Sixteen nanobody mutants against a phosphate transporter protein

A phenylalanine juts from a helix of our target, the phosphate ABC transporter substrate-binding protein of a Gammaproteobacteria bacterium. Around it lie threonines, lysines and a proline-containing loop, and this is the surface our nanobody faces. All the structures and outcomes here are computed predictions, and none has been tested in the lab.

Target sequence: MFTASAKLLVAALLTAGCALARAADLYVICNAHVSLSPADVRDLFLGEKQFAGAVKLVPVDNGAAQTMFLGKVLQMNLAKYSTTWTKKSFRDGLNPPLVADSDAEALAMVKRTPGACSYVTTLAGVDVVVVSKQ

Starting nanobody: QVQLVESGGGMVQPGGSLRLSCAASGFSLADDPLSWVRRAPGKGPEWVSTIDSDSDVIDYADSVKGRFTISRDNAKNTLYLQMNSLKPEDTALYYCAKIVFGKRETKTYWGQGTQVTVSS

This is the structural model for those sequences.
Amino acid sequence: MFTASAKLLVAALLTAGCALARAADLYVICNAHVSLSPADVRDLFLGEKQFAGAVKLVPVDNGAAQTMFLGKVLQMNLAKYSTTWTKKSFRDGLNPPLVADSDAEALAMVKRTPGACSYVTTLAGVDVVVVSKQ
Amino acid sequence: QVQLVESGGGMVQPGGSLRLSCAASGFSLADDPLSWVRRAPGKGPEWVSTIDSDSDVIDYADSVKGRFTISRDNAKNTLYLQMNSLKPEDTALYYCAKIVFGKRETKTYWGQGTQVTVSS
Repeated sequence: MFTASAKLLVAALLTAGCALARAADLYVICNAHVSLSPADVRDLFLGEKQFAGAVKLVPVDNGAAQTMFLGKVLQMNLAKYSTTWTKKSFRDGLNPPLVADSDAEALAMVKRTPGACSYVTTLAGVDVVVVSKQ
Repeated sequence: QVQLVESGGGMVQPGGSLRLSCAASGFSLADDPLSWVRRAPGKGPEWVSTIDSDSDVIDYADSVKGRFTISRDNAKNTLYLQMNSLKPEDTALYYCAKIVFGKRETKTYWGQGTQVTVSS
């Protein structure tokens, strides 16, 4: 008696962990009343710009997208960024940006905080100003 | 318990050299940037130098560039500052410092400081 039924077991290749090197979109976003140019984003996140007109700016980092933001927008790595803010903290008394845990948290902080700017990889039904798309 | 202890200060004539050390206990230095900060008499803190965890990114205050060299030995959990061509304006209490950037707060760790006095 032949039990020939093990035909074609499609080994489901788990492709979820082997994402190809795709360029992900990165959106720099600000609270609704912020007027900030794409060129000003660098100065904001490096502590060189604290105001847009009368509005005090509040940079918020996003831990979920930080490496991408630093590379694409600031052209630096985390070590250089950390060194820059260490210097700003000791020399100028400036505090580094708070760090959101996720796109959702970063978005929520930007929406509720006057002057806040951050960055996210996913936009969905948002009431924020998009300053740039990278 | 996190502790930073500076040493190697002293009195030196202008043009002289000193090497400061900062030993850490209660945590590893290996993962974070480290800084030297100084406080001259009657003045607020002045940043001197910062070195990243791998010694790849190093920065100095303009007033000390070319004269001071920051380094670290992660295996010995120690930070160093080689100070050459010392000037009277380098007279200060020198602190080793570490900043931890948290999600809700920034926390700064300081040592007790080591005195450097540059005078004739």

Residues are numbered sequentially along each chain. The phenylalanine is target F90, cupped at the start by binder S35, V37, W47, A97, I99, T108 and W110. Every change is made in the binder, and each mutant is compared with its parent, the best design so far.

The first mutant combines D59->Q in CDR2 with F101->E in CDR3. D59 forms a salt bridge with target K87, while F101 rests against target S82, W85 and P96. The model suggests that the pair leaves affinity far lower, so both are dropped. No reliable pose emerges. Losing a charge pair and replacing a packed ring with an acid could each be costly.

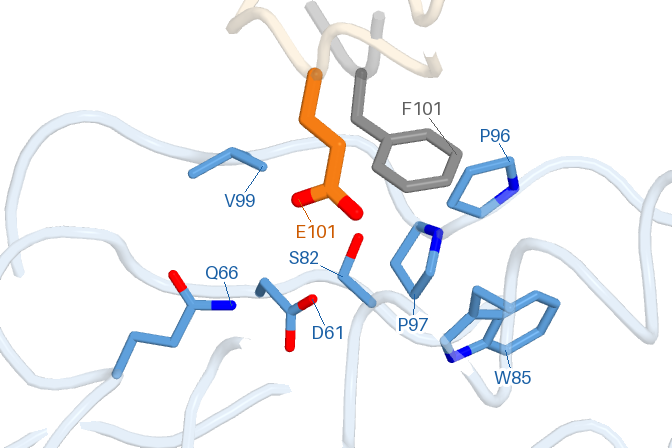
F101->E near target S82, W85 and P96, with the old side chain in gray, the new one in orange and target residues in blue. Throughout, dashed lines are the polar contacts of just the one model drawn; a bond that most other predictions lack is treated as absent in the text.

D52->N alters a CDR2 aspartate that only grazes target A79 and T83. The predicted effect on complex formation is negligible, and the parent stays. Asparagine grazes the same residues, and binder K103 loses its packing against target D101. The charge at position 52 seems to matter little.

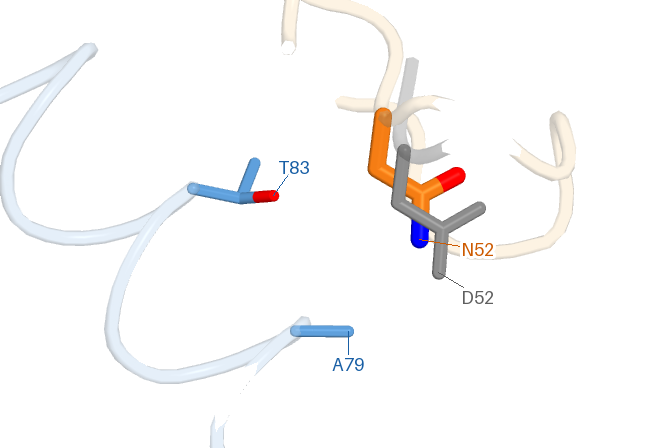
D52->N beside target A79 and T83.

T106->N replaces a CDR3 threonine that brushes target P96. This mutant is predicted to bind better and becomes the parent. N106 lies against P96 and hydrogen bonds to its backbone, while binder G102 gains a backbone-to-backbone hydrogen bond with target V99. The amide probably reaches a carbonyl that threonine cannot, helping the two loops line up.

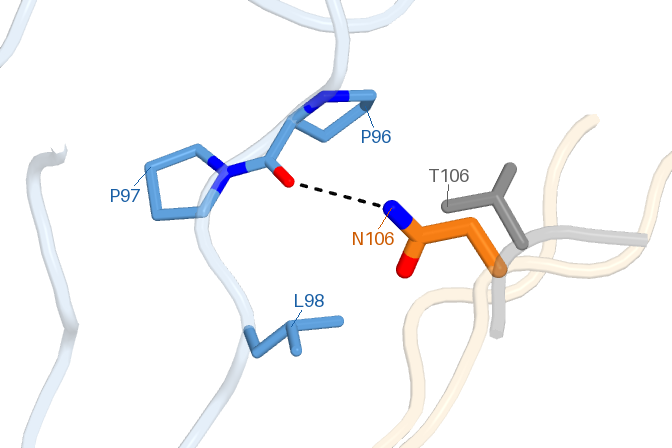
T106->N beside target P96, P97 and L98.

Next, D59->Y comes with T108->V in CDR3. D59 pairs with target K87, and T108 touches target F90. Computed binding is lower, so neither is kept. The nanobody shifts: Y59 hydrogen bonds to target N77 and leans on A79 and K80, V108 meets target T86 and S89, and binder S35 leaves F90. The new contacts apparently fail to replace the old, though the blame cannot be divided between the changes.

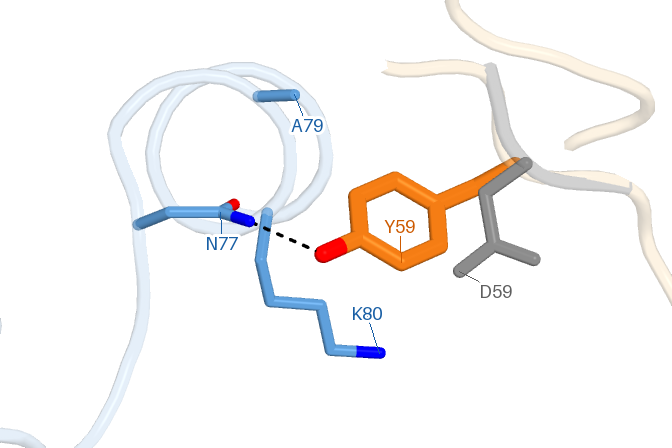
D59->Y near target N77, A79 and K80, with the old binder overlaid on the new pose.

D56->Q changes a CDR2 residue with no lasting contact with the target. It should leave binding about the same, and the parent is retained. Glutamine finds no steady partner either, which is the likely reason.

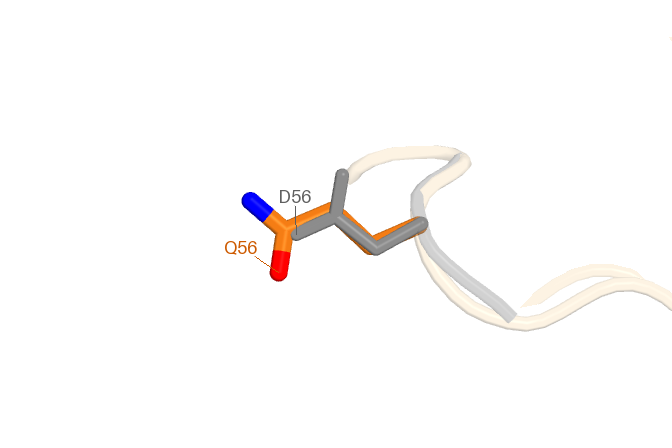
D56->Q, with the old binder overlaid on the new pose and no target residue close enough to draw.

D52->S returns to position 52, where the aspartate now sits against target T83. Predicted affinity increases, and this mutant becomes the parent. Serine also touches T83, and binder I99 picks up contact with target T86. Since asparagine made little difference in an earlier parent, smaller size is a likelier explanation than loss of charge.

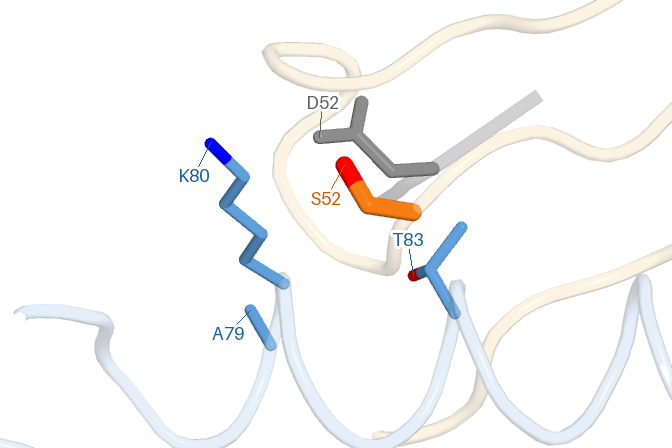
D52->S among target A79, K80 and T83.

G102->W replaces the CDR3 glycine whose backbone bonds to target V99. The model puts affinity lower, so glycine stays. Tryptophan merely skims V99, without the hydrogen bond. Binder K103 also loses its salt bridge to target D101, and binder I99 and N106 lose packing. The loop may need a shape that glycine adopts most easily.

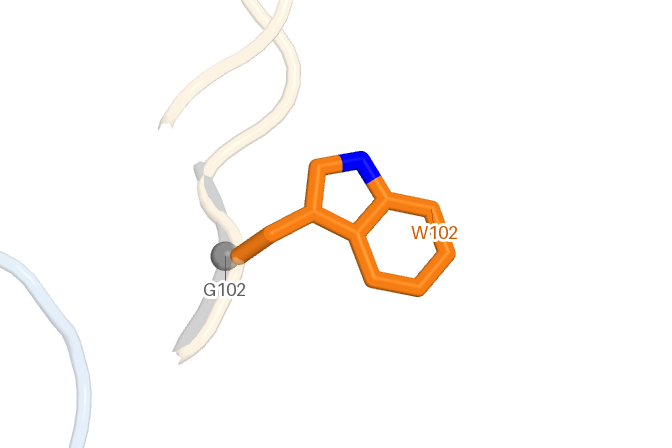
G102->W, with no target residue close enough to draw.

F101->I exchanges the ring lying against target S82 and P96 for a branched side chain. The predicted complex is about as favorable as before, and the change is not carried forward. Isoleucine keeps P96 but lets go of S82. Binder N106 trades its P96 packing for a hydrogen bond to target N95, and binder I99 leaves target T86. An aromatic ring appears dispensable here.

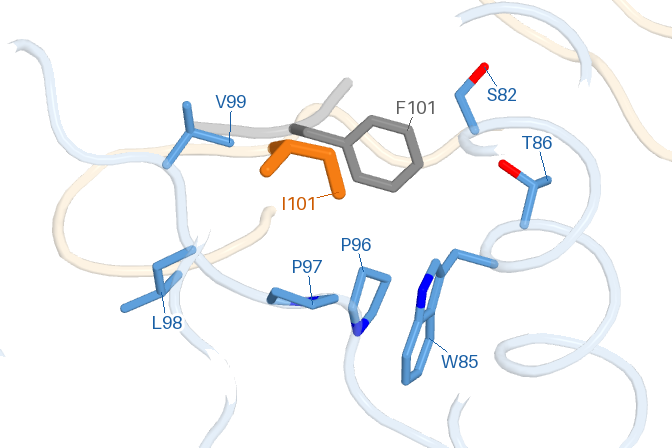
F101->I near target S82, W85, P96 and V99.

D54->I in CDR2 is paired with I99->A in CDR3. D54 hardly reaches target A79, whereas I99 presses on target T86 and F90. The mutant is predicted to perform far worse than the parent and is set aside. I54 makes no steady contact, A99 retains only F90, and binder N106 loses its bond to the target P96 backbone. A gap left by the small alanine is a plausible cause, but neither change is tested alone.

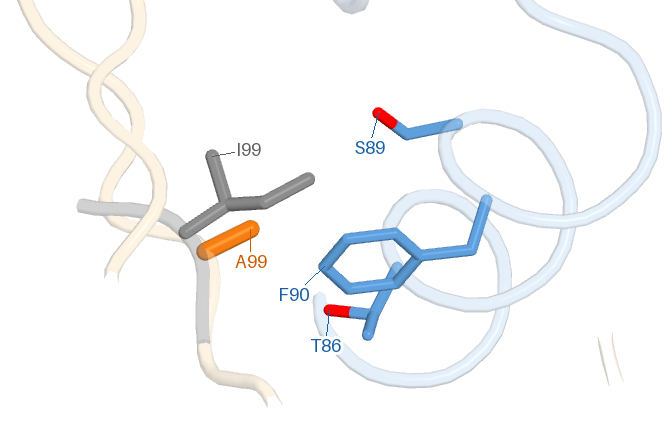
I99->A beside target T86, S89 and F90.

G102->P puts proline in place of the glycine bonded to target V99. Modelled binding is far lower, and the parent stands. The bond disappears, as do the contacts between binder K103 and target E105. Proline restricts the backbone and has no amide hydrogen to donate. As tryptophan also loses the bond, the shared problem is probably the loss of glycine's small size and flexibility.

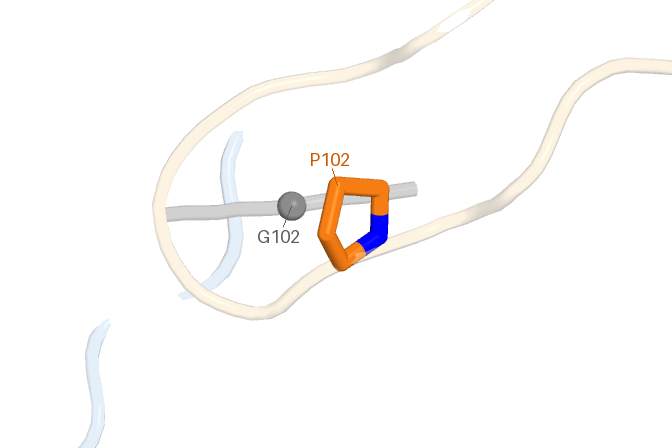
G102->P, with no target residue near enough to show.

T50->Q lengthens a CDR2 residue that rests on target T86. This is expected to make binding much weaker, so T50 remains. Glutamine hydrogen bonds to target T83 and T86 and contacts S82, but the pose moves, taking binder P33 off T83 and T86 and binder S35 off target F90. The longer side chain seems to win its bonds at the expense of the overall fit.

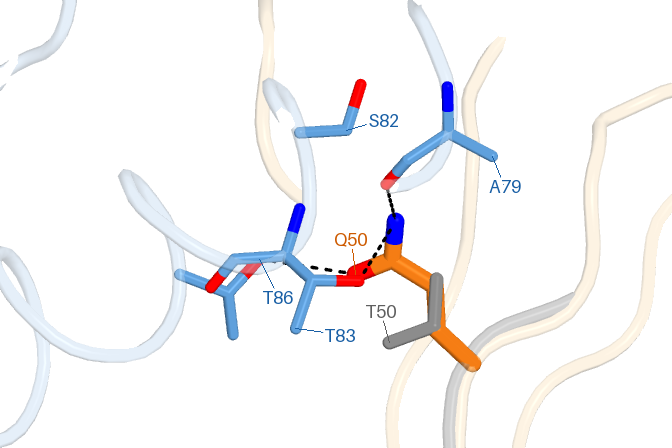
T50->Q near target S82, T83 and T86, with the old binder overlaid on the new pose.

N106->T swaps out the asparagine that touches target P96 and bonds to its backbone. Predicted affinity decreases, and N106 is kept. Threonine still lies against P96 but lacks the hydrogen bond, which points to that bond as asparagine's advantage.

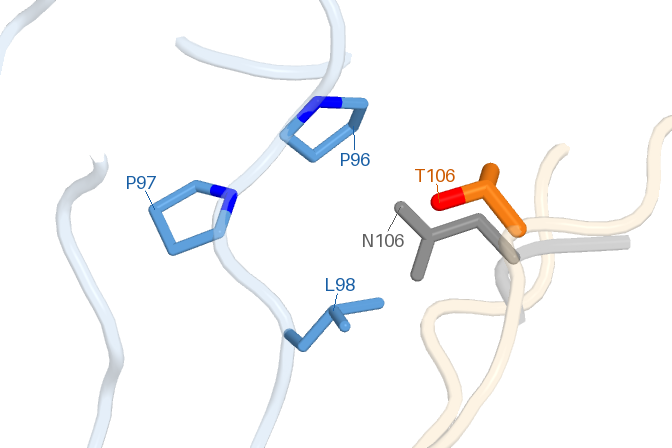
N106->T beside target P96, P97 and L98.

D59->Y now appears with G102->V. In the parent, these positions supply the salt bridge to target K87 and the backbone bond to target V99. The model suggests far lower affinity, and both changes are discarded. The pose shifts, with Y59 again meeting target N77, A79 and K80, V102 only grazing V99, and binder S35 leaving target F90. Giving up both polar anchors probably explains the fall.

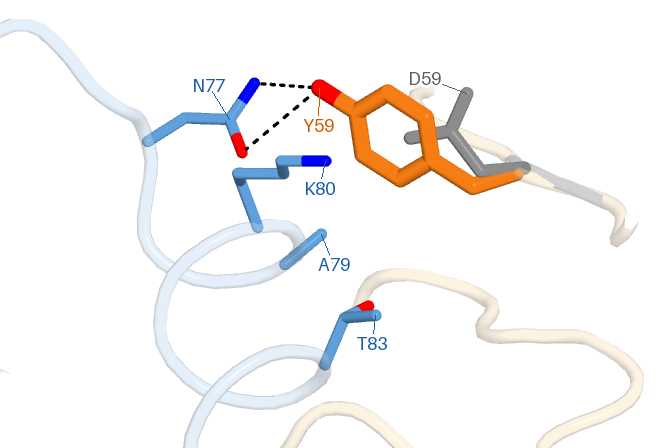
D59->Y near target N77, A79, K80 and T83, with the old binder overlaid on the new pose.

F101->R and K103->S alter CDR3 together. F101 contacts target S82 and P96, and K103 forms salt bridges with target D101 and E105. The prediction is a gain in complex formation, making this the new parent. R101 lies along target P96 and V99, forms a salt bridge with D61, and hydrogen bonds to Q66 and the P97 backbone. S103 only brushes the target, and binder I99 trades target T86 for P96. Arginine's long stem and charged tip plausibly outweigh the lost lysine bridges, although no mutant separates the two changes.

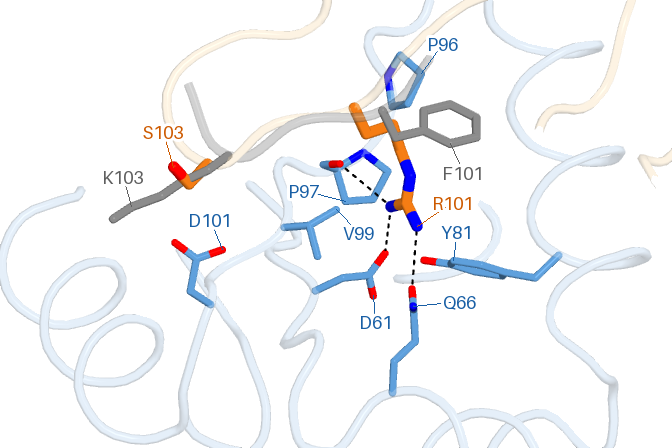
F101->R and K103->S near target D61, Q66, P96, P97, V99 and D101.

S35->W enlarges a CDR1 residue that touches target F90. The mutant is predicted to bind far worse than the parent and is not kept. Tryptophan reaches target T86 and F90, but binder A97, I99 and T108 all lose F90. The bulky indole probably crowds the hollow that the target's ring occupies.

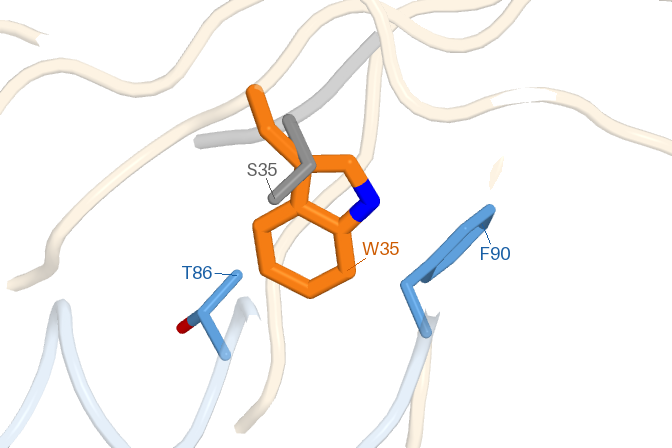
S35->W beside target T86 and F90.

V57->Q in CDR2 accompanies R101->H. V57 sits against target K80 and T83, while R101 reaches target D61, Q66, P96, P97 and V99. Computed binding is lower, so the parent holds. Q57 retains only T83, and H101 only P96. Histidine, shorter and mostly neutral, probably cannot stand in for arginine, though the change at 57 may contribute.

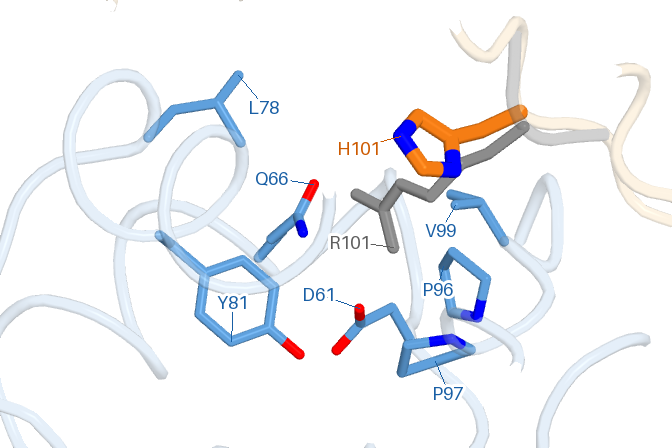
R101->H near target D61, Q66, P96, P97 and V99.

The best design overall carries D52->S, F101->R, K103->S and T106->N. It is predicted to bind far better than the start, with a confidently modelled interface.

Final nanobody: QVQLVESGGGMVQPGGSLRLSCAASGFSLADDPLSWVRRAPGKGPEWVSTISSDSDVIDYADSVKGRFTISRDNAKNTLYLQMNSLKPEDTALYYCAKIVRGSRENKTYWGQGTQVTVSS

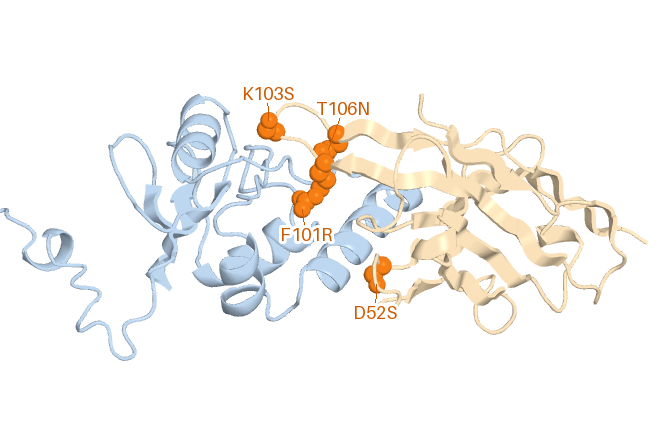
The final complex, with the target in pale blue, the binder in pale orange and the side chains that differ from the start as orange spheres.

For this target, the predictions favor a pocket for F90, lined by binder V37, W47, I99, T108 and W110 and kept open by small residues at 35 and 97. Along the helix, they favor compact side chains at binder positions 50, 52 and 57, and an aspartate at 59 facing target K87.

Against the target's loop, the preferred binder has glycine at 102 and asparagine at 106, bonding to the backbones of target V99 and P96 respectively. Binder position 101 accepts a hydrophobic residue, but the best prediction has arginine there, reaching target D61 and Q66, together with serine at 103. The predictions argue against bulk at 35, a longer side chain at 50 and replacing G102. Less certainly, since these come in pairs, they disfavor alanine at 99, an acid at 101 and giving up D59.